# Swaps in a minibinder against a Roadblock/LC7 protein

The target was a Roadblock/LC7 domain-containing protein from Roseobacteraceae.

Target sequence: MTHDDLSRFRAGIGTCELLTLVDLSTGTVLMSDSDVHFGQERLDHLCDLARSVFTGDLAATGTAILAGPTGSRVFVQSPDDATEVLCGLFGPAADLGAACAAGAALFHRDRVA

Starting binder: SNKEVLINFKLPEKPDLKKKATIKLKFTFKDGTVIPVTLSLPVPKSDSKVKDKDPDITLDPDTPSKKVKVDTGGTTINIPIALIN

Predicted structure:
Amino acid sequence: MTHDDLSRFRAGIGTCELLTLVDLSTGTVLMSDSDVHFGQERLDHLCDLARSVFTGDLAATGTAILAGPTGSRVFVQSPDDATEVLCGLFGPAADLGAACAAGAALFHRDRVA
Amino acid sequence: SNKEVLINFKLPEKPDLKKKATIKLKFTFKDGTVIPVTLSLPVPKSDSKVKDKDPDITLDPDTPSKKVKVDTGGTTINIPIALIN
Repeated sequence: MTHDDLSRFRAGIGTCELLTLVDLSTGTVLMSDSDVHFGQERLDHLCDLARSVFTGDLAATGTAILAGPTGSRVFVQSPDDATEVLCGLFGPAADLGAACAAGAALFHRDRVA
Repeated sequence: SNKEVLINFKLPEKPDLKKKATIKLKFTFKDGTVIPVTLSLPVPKSDSKVKDKDPDITLDPDTPSKKVKVDTGGTTINIPIALIN
């Protein structure tokens, strides 16, 4: 997964304000793309949320949405590495199912060519 | 006072990207707050009668969680939903 993959994702889903790949084992951001700067406090909070939505009974789901009246957050866990989570911030009216499917596709890259 | 809904699910391992089901969820709270959620999800290629579904879901402190089943004509999608305190 590269920074260009994040940029193309956001170009394809124009309501995506931030897309970031986080490592849950270290609590760090591996890479991110956004139109505006997001401070470290906001990124740390997003990592904490990503960790919390996949804990306990929900650990086996691999996909989570936190939907609210002003916007939504999407979390897609890597199928091959449970410590890697793709996190996105979306404005209202986004197609969150399409976002989850597109996020999962970033982990399923075809390297045949 | 802010209302949030947590939705967890598992995507199919081999989705047919040519076919999608659009599911429009509407979460209505007792105070009148409405949270619309659109889910366009991939469905198996063998599902020839995929229809859009628009379930209305009421959540409140007395009903803090719910499981919604959406039948897309050959695939059942289970959507566990919970209020966030």

All structures and changes in binding were predicted by computation, and none was measured.

1. The first mutant combined Asn8Ala and Leu11Lys. In the binder's first strand, Asn8 had touched target Leu58 and hydrogen-bonded to Thr61, while Leu11, in the following loop, lay against target Cys100. Incorporating both swaps was predicted to reduce affinity. Ala8 kept the packing but lost the hydrogen bond, and Lys11 only grazed target Thr61. Either loss could have been responsible.

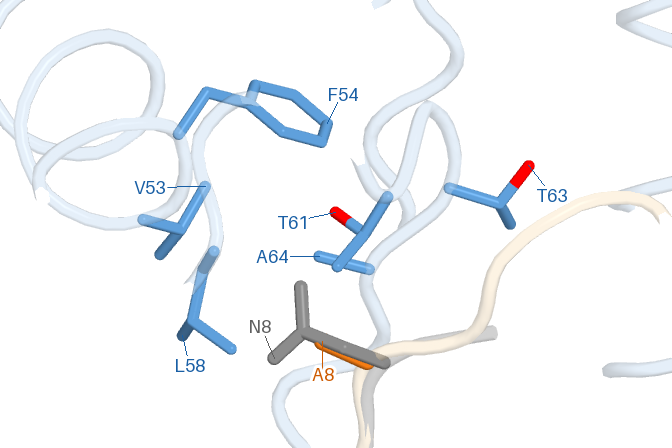
Asn8Ala near target Leu58 and Thr61, with the old side chain gray, the new one orange and target residues blue. Here and below, any dashes link polar atoms that lie close in one sampled model; a bond that most other predictions lack is treated as absent in the text.

2. Pro80Tyr changed a residue in the binder's sixth strand that had no lasting target contact. After this swap, the binder was expected to bind tighter, and the mutant became the incumbent. Tyr80 made no consistent contact either, but binder Ile7 now packed against target Ile65, and binder Asn8 bonded to the backbone of target Thr61. The benefit may have been indirect, since proline suits strands poorly.

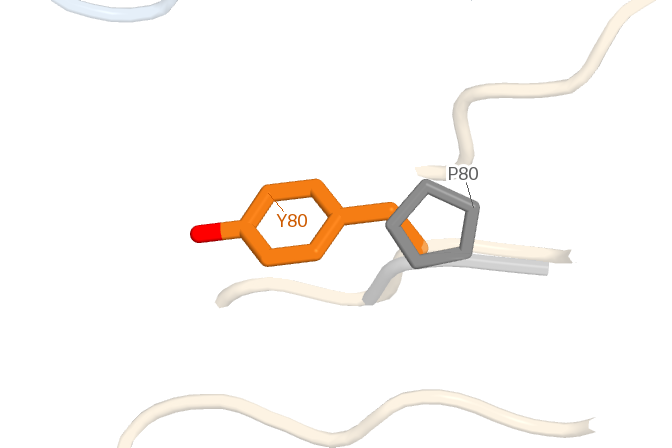
Pro80Tyr, with no target residue close enough to draw.

3. Leu11Lys, now alone, replaced a leucine resting on Cys100 and Ala101 of a target helix. The computed verdict was that binding worsened. Lys11 found no stable partner, and binder Phe9 lost its backbone hydrogen bond to target Thr63. A charged side chain probably suited this nonpolar patch badly.

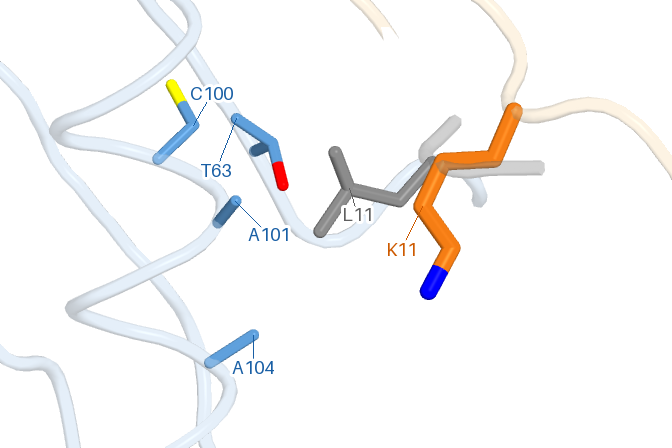
Leu11Lys beside target Cys100, Ala101 and Ala104.

4. Phe9Ser removed a first-strand ring that had bridged Thr63 and Ile65 on a target strand and Cys100 on the helix. This swap was predicted to reduce affinity sharply. Ser9 scarcely reached target Thr63, the binder shifted, and its third strand lost backbone bonds to target Gly97 and Ala98. The ring apparently helped seat both binding strands.

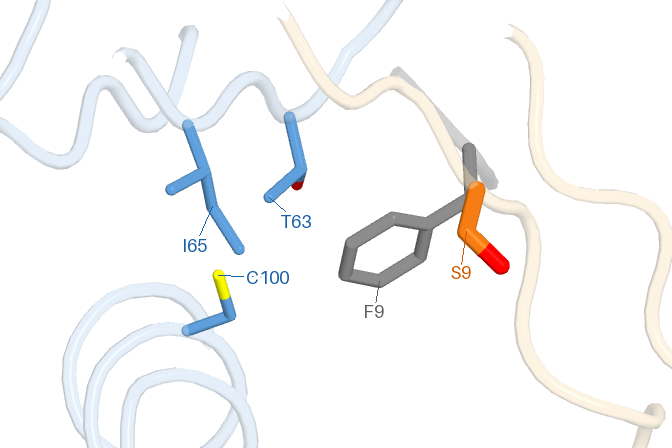
Phe9Ser with target Thr63, Ile65 and Cys100.

5. Leu11Glu put an acid in place of the leucine covering target Cys100 and Ala101. Afterward, the binder was expected to bind more loosely. Glu11 retained only the contact with target Cys100. With both charges disfavored, the position seemed to need a hydrophobic residue.

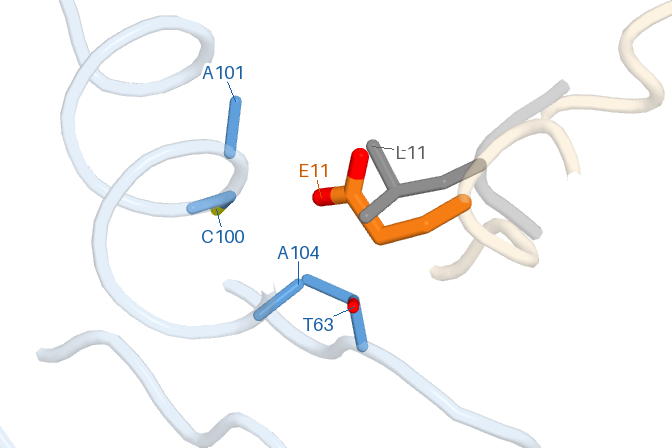
Leu11Glu beside target Cys100, Ala101 and Ala104.

6. Thr38Asn came with Asn78Thr. Third-strand Thr38 had leaned on target Asp95 and made backbone bonds to Leu96 and Gly97; sixth-strand Asn78 had no regular target contact. Modelled binding improved, and this mutant became the incumbent. Asn38 kept the backbone bonds and hydrogen-bonded to target Asp95, while Thr78 stayed off the interface. Binder Asn8 also traded its bond to the backbone of target Thr61 for one to Val53. Neither swap could be credited from this comparison.

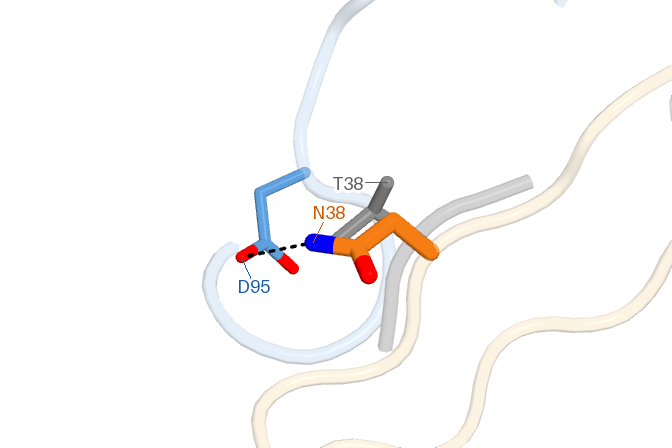
Thr38Asn next to target Asp95.

7. Asn8Ala, by itself, removed an amide that had bonded to target Thr61 and the Val53 backbone while nestling against Leu58 and Ala64. Incorporating it was predicted to cut affinity greatly. The mutant could not be placed reliably on the target, so its contacts were unknown. Most likely, the asparagine's hydrogen bonds had helped anchor the first strand.

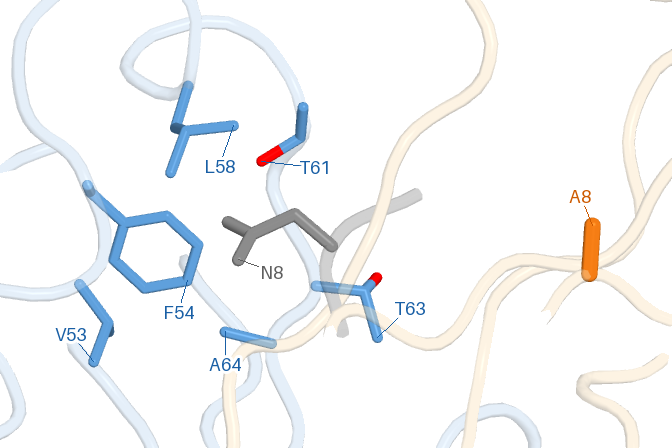
Asn8Ala laid onto the earlier design's pose, near target Val53, Leu58 and Thr61.

8. Asn38Thr was paired with Leu41Phe, both in the third strand. Asn38 had bonded to target Asp95, and Leu41 had lain over target Gly97. After the swaps, looser binding was expected. Thr38 exchanged the side-chain bond for packing, and Phe41 still touched target Gly97, leaving the cause unclear.

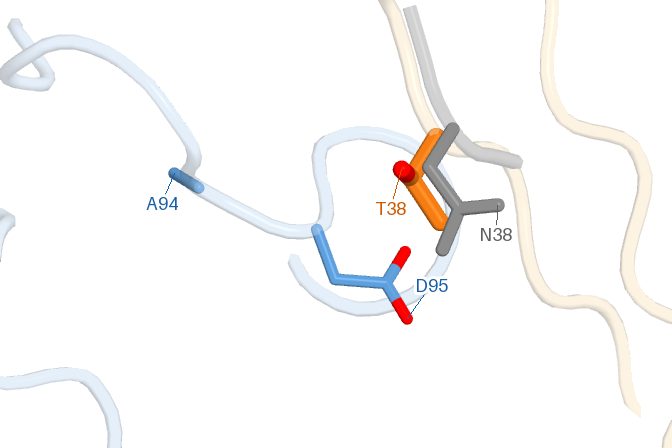
Asn38Thr with target Ala94 and Asp95.

9. Asn38Thr alone replaced the same partner of target Asp95. Predicted binding held about steady, and the incumbent kept Asn38. Threonine preserved the backbone bonds and packed against target Asp95, so the side-chain bond looked dispensable. That pointed to Leu41Phe as the liability in mutant 8, and to Asn78Thr as the useful swap in mutant 6, though direct contacts explained neither.

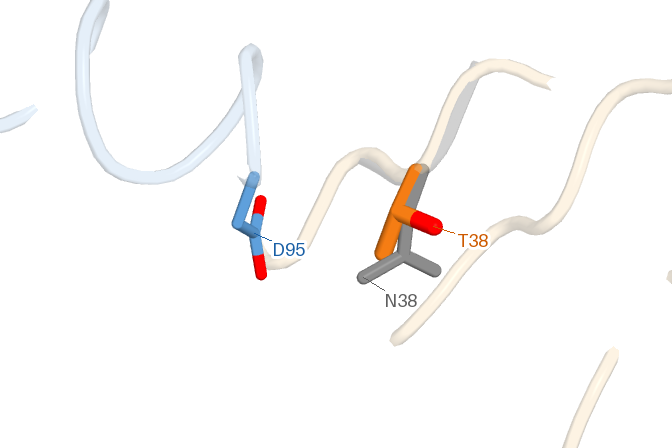
Asn38Thr next to target Asp95.

10. Glu4Arg was combined with Pro55Val. First-strand Glu4 had formed a salt bridge with target Arg73, whereas fourth-strand Pro55 had no persistent target contact. Together the swaps were predicted to boost affinity, and both were carried forward. Arg4 packed against target Leu66 but brought a like charge near Arg73, and Val55 remained out of contact. Perhaps the new packing, or relieving a strand of proline, outweighed the repulsion; the two were not separated.

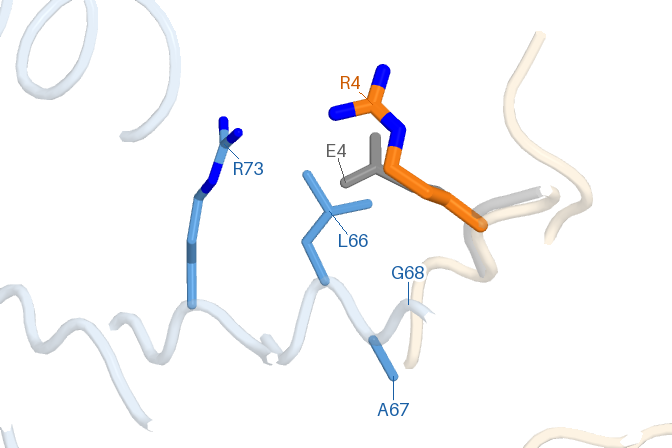
Glu4Arg near target Leu66 and Arg73.

11. Asn38Thr returned in this new background, where Asn38 both bonded to and packed against target Asp95. After the swap, the binder was expected to bind tighter, making it the incumbent. Thr38 kept the packing and backbone bonds. Threonine's preference for strands may have helped, but the contacts did not explain the difference from mutant 9.

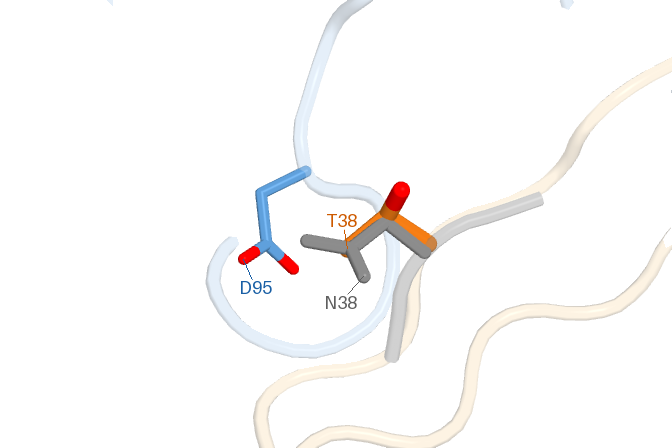
Asn38Thr alongside target Asp95.

12. Tyr80Asp replaced a ring that by now rested on target Leu58 and Thr61. The computed verdict was weaker binding. Asp80 did not engage the target, and binder Leu6 and Asn8 both lost their hold on target Val53. A short, charged side chain presumably could not cover this target loop as tyrosine had.

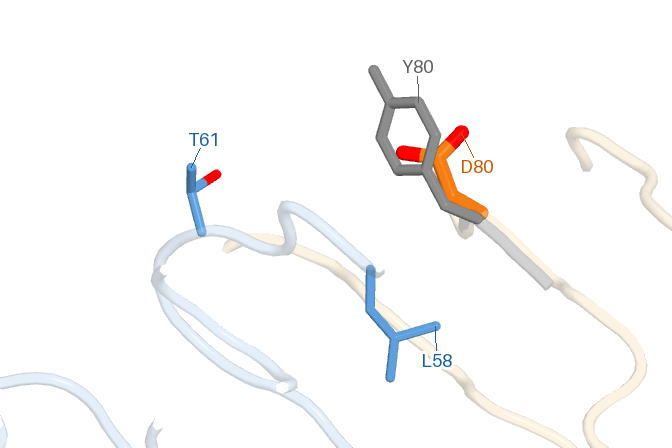
Tyr80Asp with target Leu58 and Thr61.

13. Ser40Lys and Pro42Val both altered the third strand. Ser40 had hydrogen-bonded to target Asp95 and the Ala98 backbone, and Pro42 had touched target Ala101. Incorporating the pair was predicted to reduce affinity severely. Lys40 merely brushed the target, forming no salt bridge with its Asp95, and Val42 lost contact. Close strand pairing may have required the small serine, although the proline's loss could also have mattered.

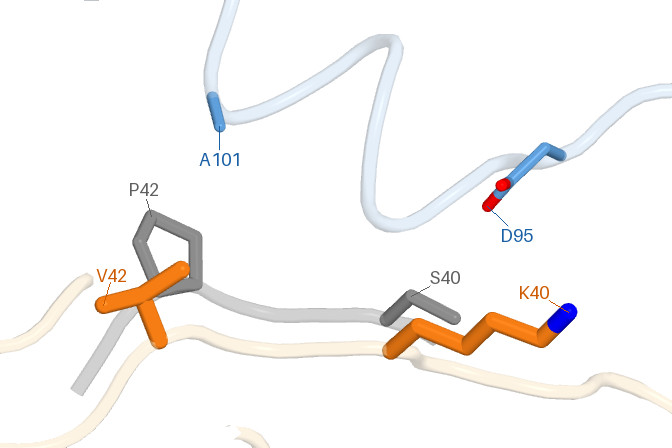
Ser40Lys and Pro42Val with target Asp95 and Ala101.

14. Ile7Met accompanied Phe9Gln. Both original residues had packed against target Ile65, with the ring also reaching Thr63 and Cys100. After these swaps, much looser binding was expected. Met7 kept the isoleucine's contacts, while Gln9 hydrogen-bonded to target Thr63 but gave up the packing, and binder Leu11 left the target helix. Loss of the ring was the likelier cause, given mutant 4.

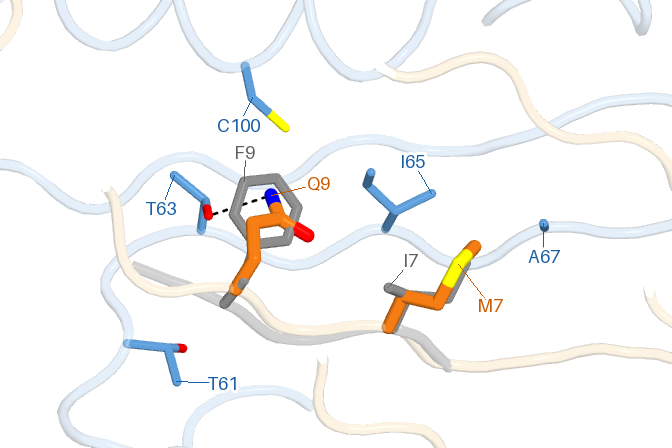
Phe9Gln and Ile7Met near target Thr63, Ile65 and Cys100.

15. Arg4Tyr and Leu6Tyr replaced first-strand residues that had touched target Leu66 and Val53, respectively. Modelled binding worsened. Both tyrosines made broader contacts, but Tyr6 now bonded to the backbone of target Val53 while binder Asn8 lost that bond, and binder Tyr80 came off target Thr61. The added bulk may have displaced more valuable interactions.

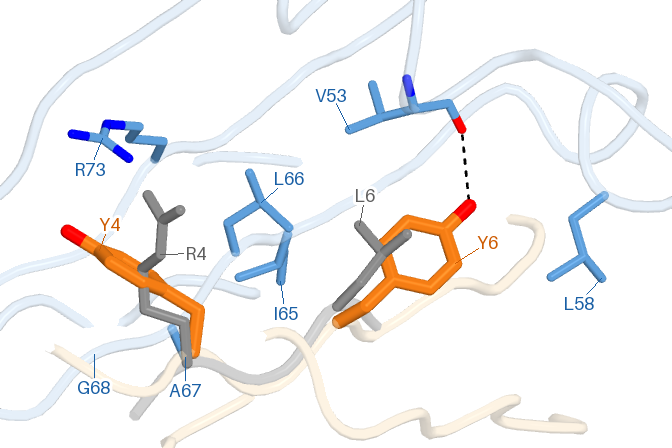
Leu6Tyr and Arg4Tyr near target Val53, Leu58, Leu66 and Arg73.

16. Ile7Met was next paired with Leu39Phe. Ile7 had sat on target Ile65, and third-strand Leu39 on target Leu96 and Gly97. The combination was predicted to lower affinity. Met7 again preserved its contacts, but Phe39 traded target Gly97 for Ile65, and binder Phe9 lost target Cys100. Crowding between the rings was plausible, though neither swap was tested alone.

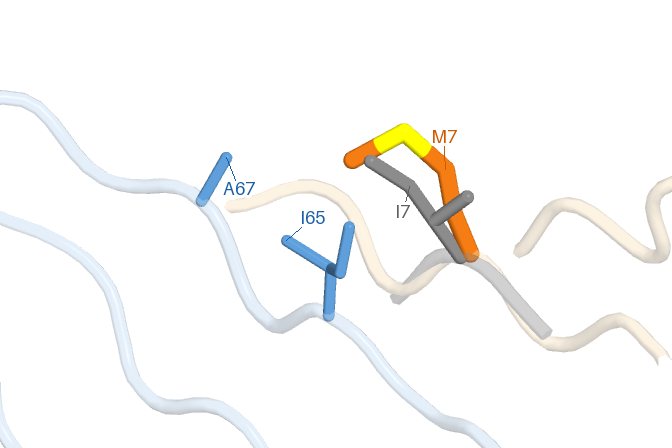
Ile7Met beside target Ile65 and Ala67.

17. Leu6Phe and Leu41Phe enlarged the leucines touching target Val53 and Gly97, respectively. Afterward, the binder was expected to bind far more loosely. Phe6 settled among target Leu58, Ala60, Ala64 and Leu66, Phe41 lost contact, and binder Asn8 again gave up its bond to target Val53. As in mutants 8 and 15, aromatic rings seemed to fit these positions poorly.

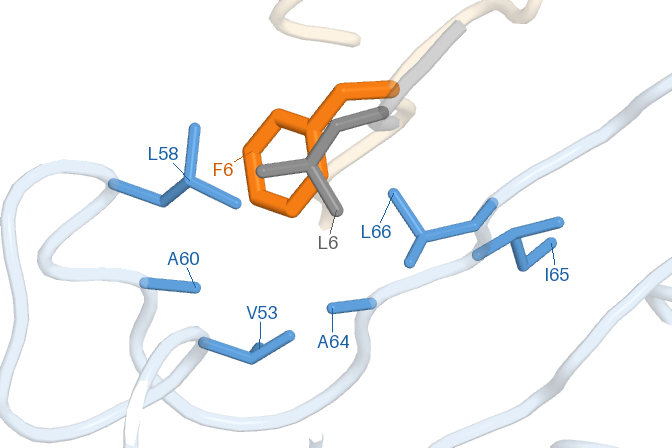
Leu6Phe among target Val53, Leu58, Ala64 and Leu66.

18. Arg4Tyr was tried with Phe9Tyr. Arg4 had touched target Leu66, and Phe9 had spanned target Thr63, Ile65 and Cys100. The computed verdict was reduced affinity. Tyr4 gained a hydrogen bond to target Arg73, but Tyr9 lost target Ile65, and binder Ser40 lost its backbone bond to target Ala98. The hydroxyl at position 9 may have disturbed a nonpolar site, though Arg4Tyr could have shared the blame.

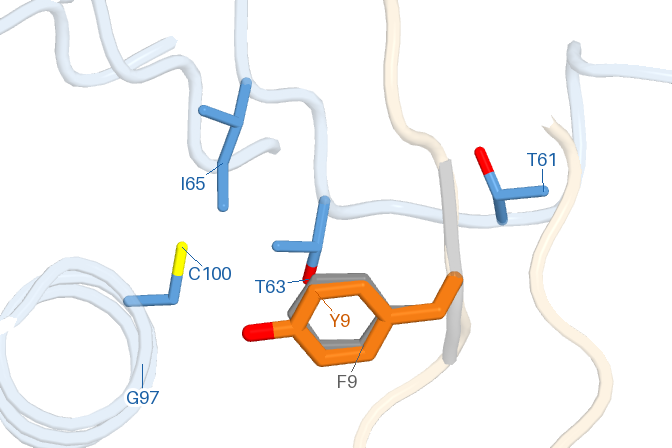
Phe9Tyr with target Thr63, Ile65 and Cys100.

19. Phe9Val put a smaller hydrophobic residue where the ring had met target Thr63, Ile65 and Cys100. Incorporating it was predicted to reduce affinity steeply. Val9 only skimmed target Thr61 and Thr63, suggesting that the position needed reach as well as hydrophobicity.

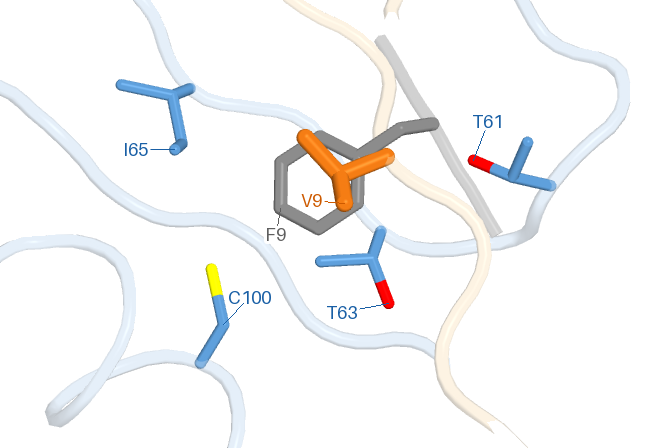
Phe9Val with target Thr61, Thr63, Ile65 and Cys100.

The best design was mutant 11, predicted to bind far better than the start. It carried Glu4Arg, Pro55Val, Asn78Thr and Pro80Tyr, with position 38 back at threonine.

Final binder: SNKRVLINFKLPEKPDLKKKATIKLKFTFKDGTVIPVTLSLPVPKSDSKVKDKDVDITLDPDTPSKKVKVDTGGTTITIYIALIN

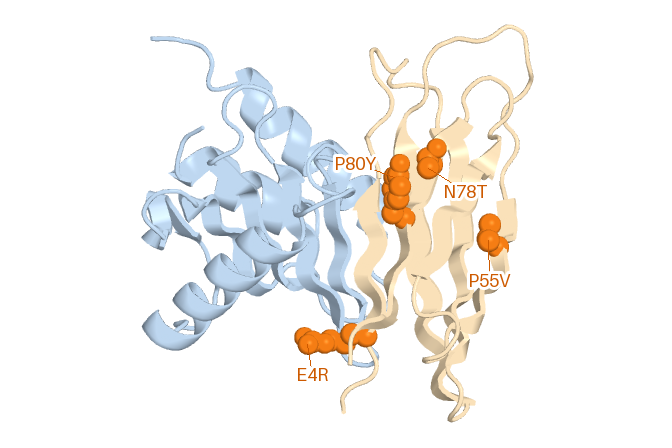
The final complex, with the target pale blue, the binder pale orange and side chains that differ from the start as orange spheres.

The predictions favored a binder whose first strand paired with the target backbone from Thr63 to Ala67, and whose third strand paired from Asp95 to Ala98. The clearest side-chain preferences in the binder were phenylalanine at 9 to bridge strand and helix, asparagine at 8 for hydrogen bonding, nonpolar leucine at 11, and tyrosine at 80 over the target loop. Paired swaps less firmly supported a small hydrogen-bonding serine at 40 and leucines at 6, 39 and 41. Position 38 accepted asparagine or threonine, with threonine preferred in the final background.

The predictions disfavored shrinking binder residues 8 or 9, placing a charge at 11 or an acid at 80, and adding aromatic bulk along the two binding strands, even where it added contacts. Two of the predicted gains involved replacing strand prolines that had not contacted the target, suggesting that the scaffold behind the interface mattered too.